Mutating a helical minibinder against a PemK/MazF toxin

A glutamate on a short helix, surrounded by binder side chains, was the landmark of this site on a PemK/MazF family toxin, part of a type II toxin-antitoxin system from a Gemmatimonadales bacterium. The binder had 65 residues and three helices. All structures and binding effects described here were computed, and nothing was measured.

Target sequence: MSLDRGEIYLVSPPPGKDPKRSRALVVVSRQTLCDSKADKVICAPINSEADGRSTEVAVGVEDGLKHKSVVNCDQLVLVEKSRLNNYLGSLSSKKLAVLRDALRIALDVE

Starting binder: DETDEGLLKALKSSKDNPLLFAMTAENLVTRRMKKNGASSSARRAVRAAFGELEEKIEEAQAAAQ

Backbone model:
Amino acid sequence: MSLDRGEIYLVSPPPGKDPKRSRALVVVSRQTLCDSKADKVICAPINSEADGRSTEVAVGVEDGLKHKSVVNCDQLVLVEKSRLNNYLGSLSSKKLAVLRDALRIALDVE
Amino acid sequence: DETDEGLLKALKSSKDNPLLFAMTAENLVTRRMKKNGASSSARRAVRAAFGELEEKIEEAQAAAQ
Repeated sequence: MSLDRGEIYLVSPPPGKDPKRSRALVVVSRQTLCDSKADKVICAPINSEADGRSTEVAVGVEDGLKHKSVVNCDQLVLVEKSRLNNYLGSLSSKKLAVLRDALRIALDVE
Repeated sequence: DETDEGLLKALKSSKDNPLLFAMTAENLVTRRMKKNGASSSARRAVRAAFGELEEKIEEAQAAAQ
């Protein structure tokens, strides 16, 4: 199964962890890394509560989630591609532009 | 499944909001394409087309304001 930047996956915790602690993650790595043989990509977690920061991207049922949430670009994580197997949905092109700006702010780049 | 039902409900509830409707439709269509085995290039082409539509919707809404 192919992997695209902006796709949202529900990722369960590693074995031996509480299985109820699954997290929705958005793939944020560049597409060429997603298409490569690299075994990991960078993701941003989706949280149910917003802190109101410019590094948050609004998401919700229109994106395949159960309720209104935010992508938290201040808490990027490295995730094995093999764990990205429960596809929920994808950010629209409009929201991908918002994500790009949130990542620039979070990482203090132009 | 449960995610598909949620997206369909969101689509129906957004009928009076063209931008939200288009964004929800984009997700529903591309999700079904992915589950049916469509290639990444085919799905990205569909997203690009929806992106153009979303941009035109925003332009039309701004002009009407």

The landmark was the toxin's Glu62. Nearby lay a polar stretch from Tyr87 to Lys95 and an acidic patch at Asp4 and Glu7. The starting binder served as the initial baseline.

The first mutant combined A10S, E26K and N27L, and its predicted affinity fell sharply. No reliable bound structure emerged. In the baseline, the binder's Ala10 rested on the toxin's Val61, Glu26 hydrogen-bonded to Ser93, and Asn27 bonded to the backbone of Glu62, Asp63 and Ser90. Leucine has no polar side-chain atoms for such bonds, although the three mutations could not be judged separately.

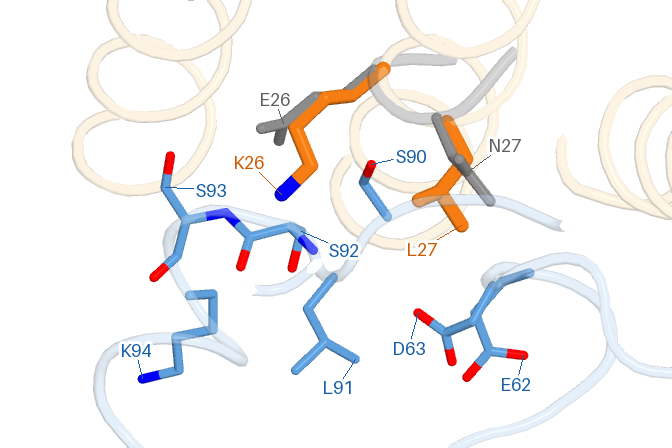
N27L and E26K overlaid on the baseline pose near the toxin's Glu62, Asp63 and Ser93, with old side chains gray, new ones orange and target residues blue. These views use one predicted model apiece and draw its polar contacts as dashes; the discussion ignores those that don't recur across predictions.

With E26L, R31I and K34Q, the design was expected to be a much weaker binder, and its placement became uncertain. The binder's Arg31 had bonded to the backbone of the toxin's Tyr87 and Leu88, while Lys34 paired with Glu7. This mutant removed both positive charges along with the carboxylate facing Ser93.

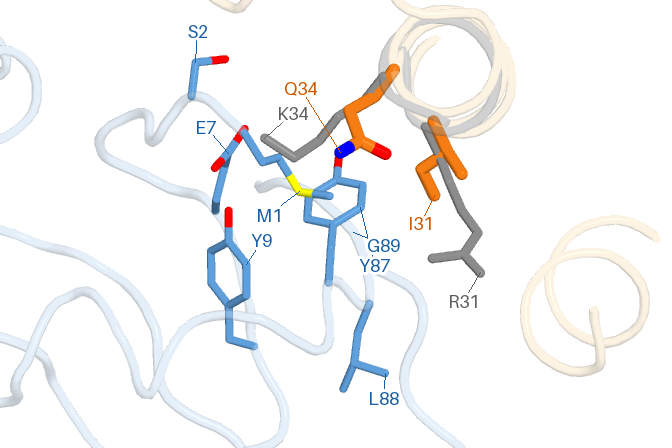
K34Q and R31I overlaid on the baseline pose beside the toxin's Glu7, Tyr87 and Leu88.

L7Y with K34H lowered predicted affinity and left the docking unresolved. The binder's Leu7 had lain against the toxin's Glu62 and Gly64, where tyrosine added bulk. Histidine, shorter than lysine and mostly neutral, was probably a poor partner for the toxin's Glu7.

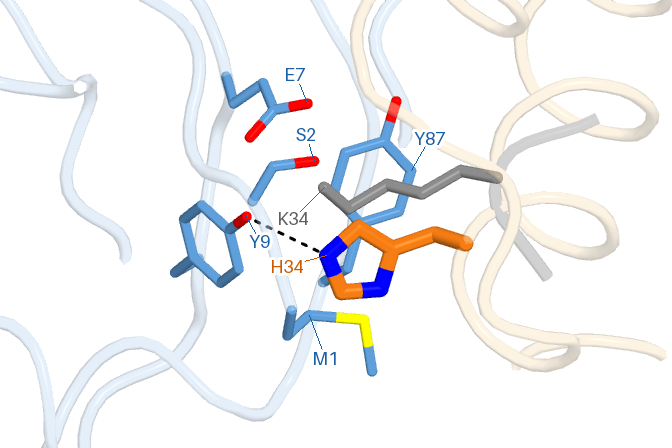
K34H near the toxin's Ser2, Glu7 and Tyr87.

E26Q, N27K and K34A together brought a large fall in predicted affinity. The complex could not be modelled dependably. Glutamine preserved the shape of the binder's Glu26 without its charge, lysine replaced the compact amide of Asn27, and alanine could not reach the toxin's Glu7.

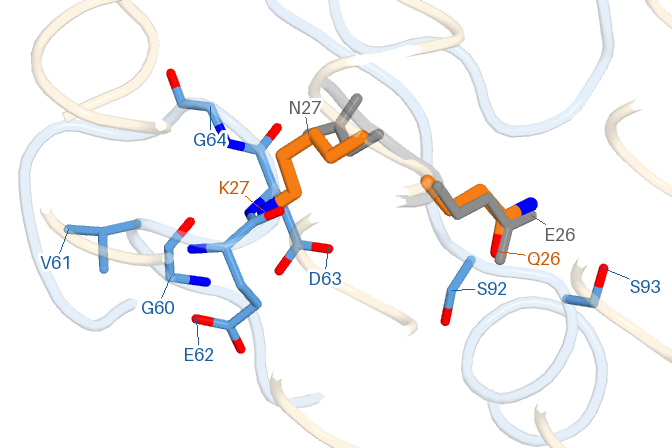
N27K and E26Q overlaid on the baseline pose near the toxin's Glu62, Asp63 and Ser93.

N27R alone was expected to make a weaker binder, with no settled position on the target. A positive charge near the toxin's Glu62 and Asp63 might seem attractive, but Asn27 had been bonding to their backbone. Its short amide, both donor and acceptor, apparently fitted a space that a long arginine did not.

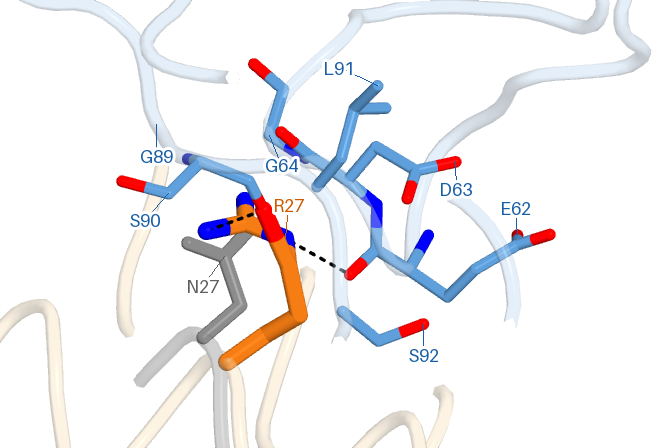
N27R among the toxin's Glu62, Asp63 and Ser90.

Predicted affinity dropped for the mutant carrying E2L, L20F and E26I, whose binding mode was uncertain. The binder gave up the Glu2 salt bridge to the toxin's Lys66, placed a ring where Leu20 had met Glu62, and lost the side chain that bonded to Ser93.

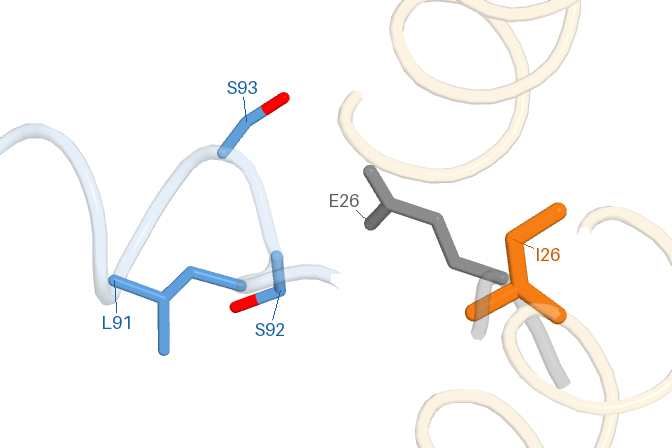
E26I beside the toxin's Leu91, Ser92 and Ser93.

E54Q left predicted affinity essentially unchanged and was not retained. The binder's Glu54 had bonded to the backbone of the toxin's Lys94, whereas glutamine only brushed Ser92, Ser93 and Lys94. The binder's Lys34 also slipped away from the toxin's Met1. Neither lost contact seemed to matter much.

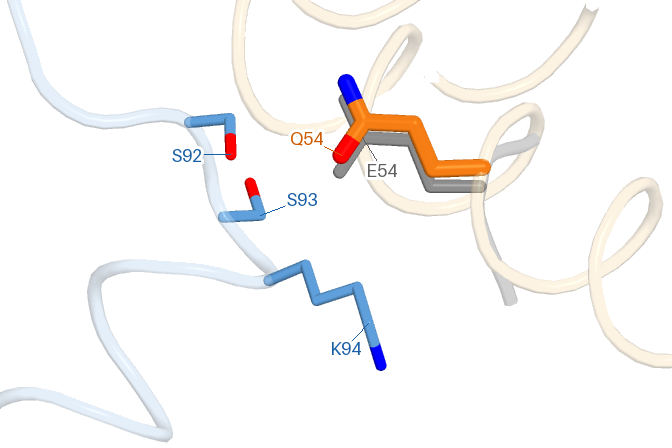
E54Q near the toxin's Ser92, Ser93 and Lys94.

The combination of E26I, N27Y and R31L was expected to bind far more weakly. No trustworthy complex was obtained. Each mutation replaced a binder side chain that had bonded to the toxin's backbone with a more hydrophobic one, and covering backbone polar groups without supplying partners is generally costly.

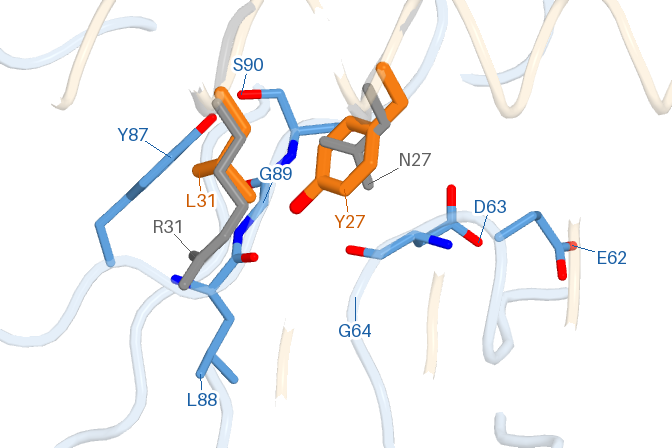
N27Y and R31L overlaid on the baseline pose near the toxin's Asp63, Tyr87 and Ser90.

For T24N with N27K, predicted affinity fell and the docking was again unreliable. The binder's Thr24 had rested on the toxin's Glu62, a helical turn from Asn27. Lysine may have fitted as poorly as arginine had, but the threonine mutation could also have contributed.

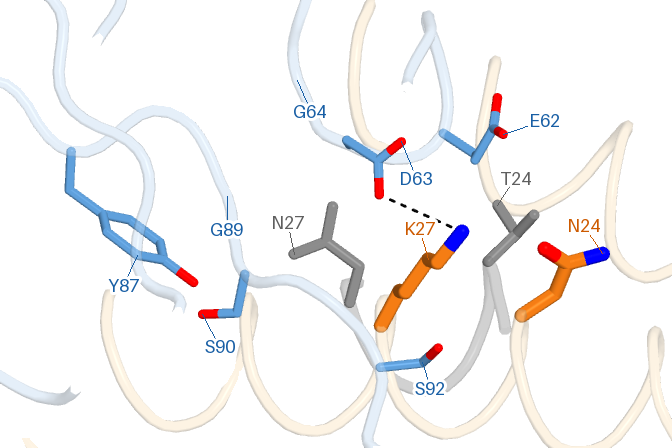
N27K and T24N near the toxin's Glu62, Asp63 and Ser90.

L20Y and E58R gave what was expected to be a weaker binder, without a well-defined complex. The binder's Glu58 had formed a salt bridge with the toxin's Lys94, so arginine would set like charges together. Tyrosine also enlarged the side chain facing the toxin's Glu62.

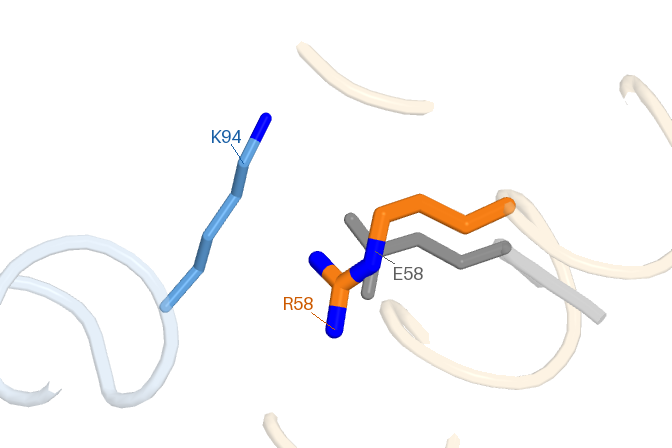
E58R beside the toxin's Lys94.

T24H, K34H and R44S cut predicted affinity severely. The binder could not be placed with confidence. Its Lys34 and Arg44 had paired with the toxin's Glu7 and Asp4, so the acidic patch was deprived of positive partners, while a ring replaced the small threonine against Glu62.

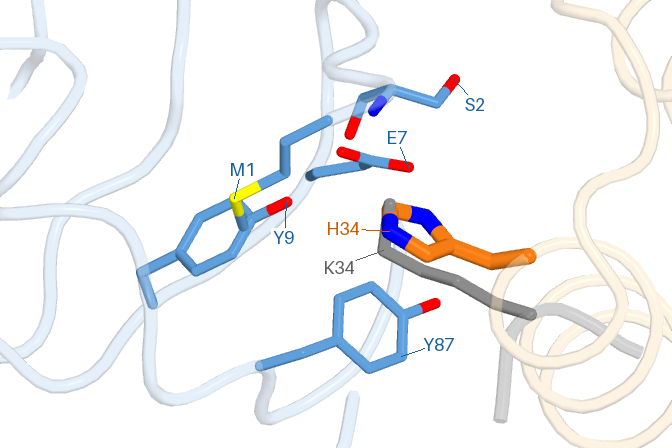
K34H near the toxin's Met1, Glu7 and Tyr9.

T30F raised predicted affinity greatly and became the baseline. The binder's Thr30 had only grazed the toxin's Tyr87, and phenylalanine made similarly light contact with Tyr87 and Ser90. Elsewhere, the binder's Glu26 settled against Ser93 and Arg47 against Leu96, while Glu2, Arg31 and Arg43 lost polar links to Lys66, Tyr87 and Ser2, respectively. The ring may have improved the seating of the helix, but these contacts did not explain so large a gain.

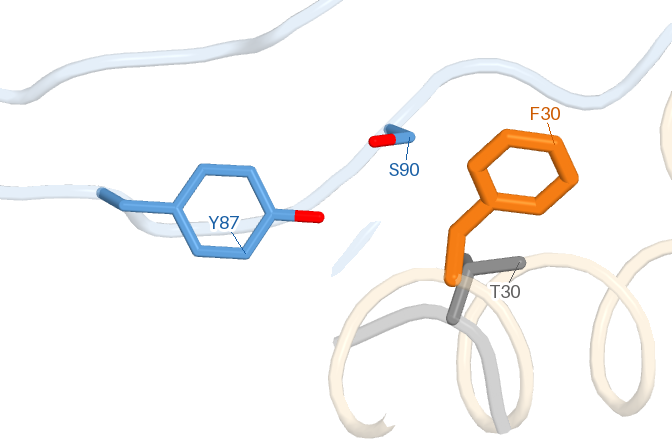
T30F beside the toxin's Tyr87 and Ser90.

Adding T24E, E26L and K34L to this baseline sent predicted affinity steeply down, and no dependable structure resulted. Glutamate would put a negative charge against the toxin's Glu62. The leucines could replace neither the bonds from the binder's Glu26 to Ser93 nor those from Lys34 to Ser2, Glu7 and now Tyr9.

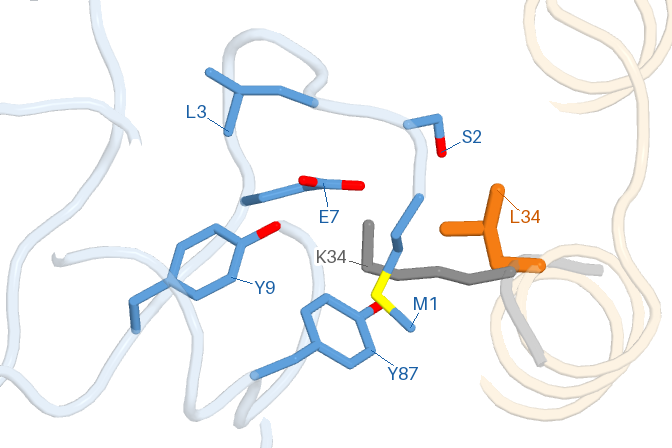
K34L overlaid on the baseline pose near the toxin's Ser2, Glu7 and Tyr9.

The mutant with L7K and A60K was expected to be a stronger binder, and both mutations were carried forward. Neither lysine touched the target consistently, so the leucine's contacts with the toxin's Glu62 and Gly64 disappeared. The binder's Phe30 now rested on Ser90, and Asn27 leaned on Glu62 while losing its bond to Asp63. The contacts offered no clear cause for the improvement.

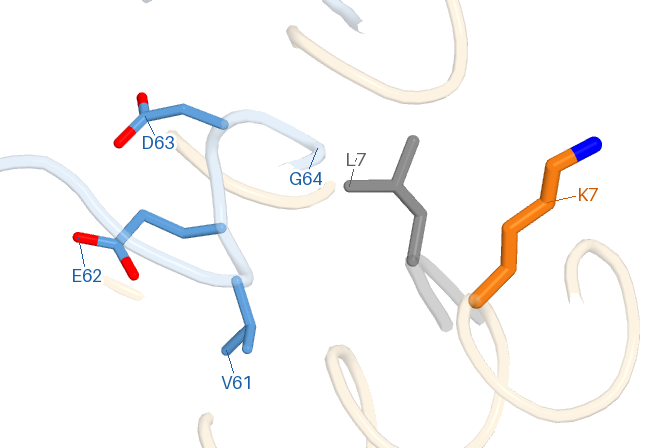
L7K near the toxin's Glu62 and Gly64.

T24V, R31W and E58D produced a large loss of predicted affinity and an uncertain binding mode. Valine kept the shape of the binder's Thr24 but lacked its hydroxyl. Tryptophan put a rigid ring where Arg31 had reached the toxin's Leu88 backbone, and aspartate shortened the acid paired with Lys94.

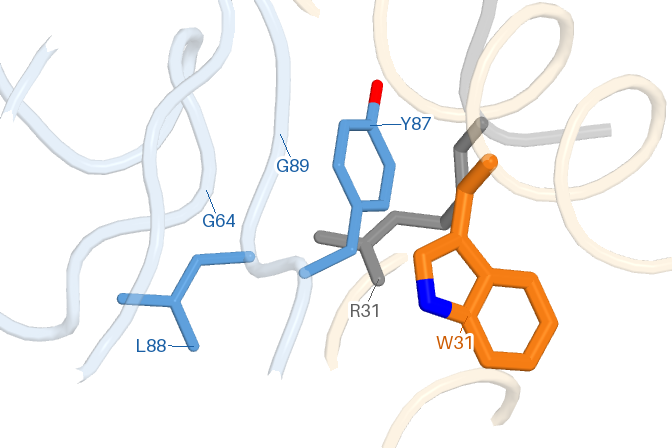
R31W beside the toxin's Tyr87, Leu88 and Gly89.

With E26G and R31Q, predicted affinity fell a long way. The binder's Gln31 still lay on the toxin's Tyr87 and bonded to Leu88, but Gly26 lost hold of Ser92 and Ser93. The binder's Met23 shifted from Ser92 and Lys95 to Glu62, and Asn27 lost its bond to Glu62. New links from the binder's Arg43 to Ser2 and Arg44 to Asp4 did not compensate. Glycine, which also destabilizes helices, was the likelier cause, though it was not tested alone.

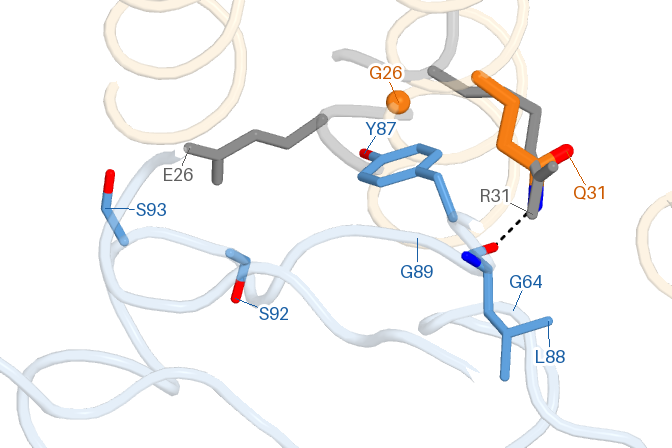
R31Q and E26G near the toxin's Tyr87, Leu88 and Ser93.

The single mutation T24I was expected to make a far weaker binder. Isoleucine still touched the toxin's Glu62, but its neighbors suffered: the binder's Met23 left Lys95, Glu26 sat less closely on Ser93, and Asn27 lost its bond to the Glu62 backbone. This position seemed to need both the small size and the hydroxyl of threonine, which no substitute had combined.

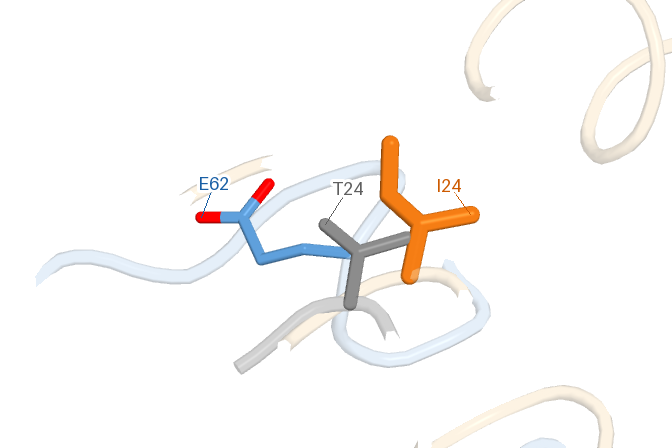
T24I against the toxin's Glu62.

Predicted affinity rose with T3I, K7L and E54Y, and this mutant became the baseline. The binder's Thr3 had by then lost steady contact, whereas isoleucine lay on the toxin's Gly64 and Leu88. The restored Leu7 returned to Glu62, and Tyr54 traded backbone hydrogen bonds for packing against Ser93 and Lys94. The binder's Asn27 regained its bond to Asp63 but eased off Glu62, Arg31 reached Gly89, and Arg47 left Ser93. Added nonpolar contact plausibly helped, though no single mutation could be credited.

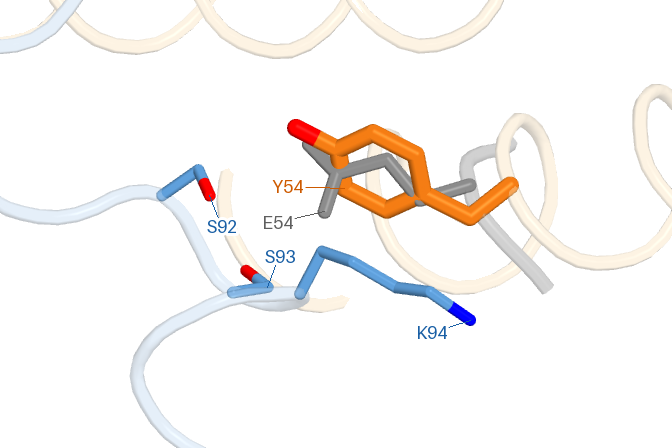
E54Y beside the toxin's Ser92, Ser93 and Lys94.

L19I, R31K and R43E reduced predicted affinity drastically, leaving no reliable complex. The binder's Leu19 had made no lasting target contact. Lysine lacked the flat guanidinium of Arg31, which had lain by the toxin's Tyr87 and Gly89, and glutamate turned the Arg43 salt bridge with the toxin's Asp4 into a likely repulsion.

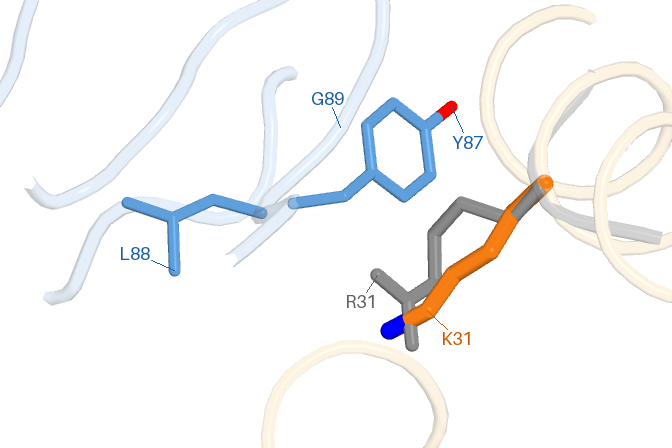
R31K overlaid on the baseline pose near the toxin's Tyr87, Leu88 and Gly89.

The best design overall carried T3I, T30F, E54Y and A60K, with position 7 back to leucine. It was expected to be a much stronger binder than the start, and its interface was modelled with confidence.

Best binder: DEIDEGLLKALKSSKDNPLLFAMTAENLVFRRMKKNGASSSARRAVRAAFGELYEKIEEKQAAAQ

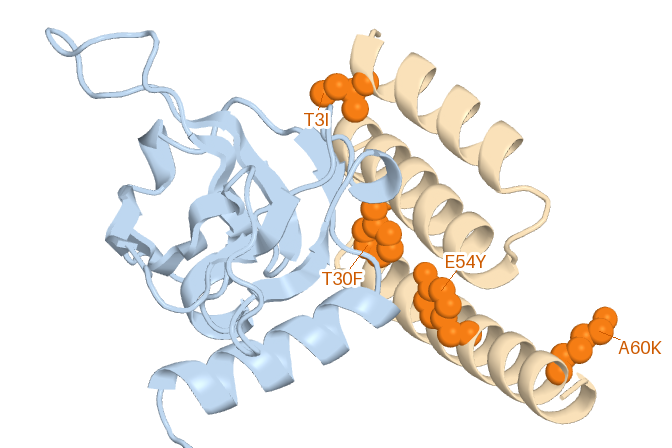
The whole final complex, with the target pale blue, the binder pale orange and side chains that differ from the start as orange spheres.

The predictions favored a binder whose middle helix matched the toxin's exposed backbone with closely fitting polar groups. Asn27 supplied a short amide for Glu62, Asp63 and Ser90, and Thr24 a small hydroxyl-bearing side chain against Glu62; single replacements at either position lowered predicted affinity. Mutants with several changes suggested, less directly, keeping the binder's Glu26 for Ser93 and Arg31 for Tyr87 and Leu88. They also favored complementary charges, with the binder's Lys34 and Arg43 facing Glu7 and Asp4, and its Glu58 facing Lys94.

Around this core, the predictions favored nonpolar bulk, most clearly the binder's Phe30 beside the toxin's Ser90 and, as a group, Ile3, Leu7 and Tyr54. They disfavored larger side chains at binder positions 24 and 27, hydrophobic replacements for the residues bonding to the toxin's backbone, and like charges opposite the toxin's Asp4, Glu62 or Lys94.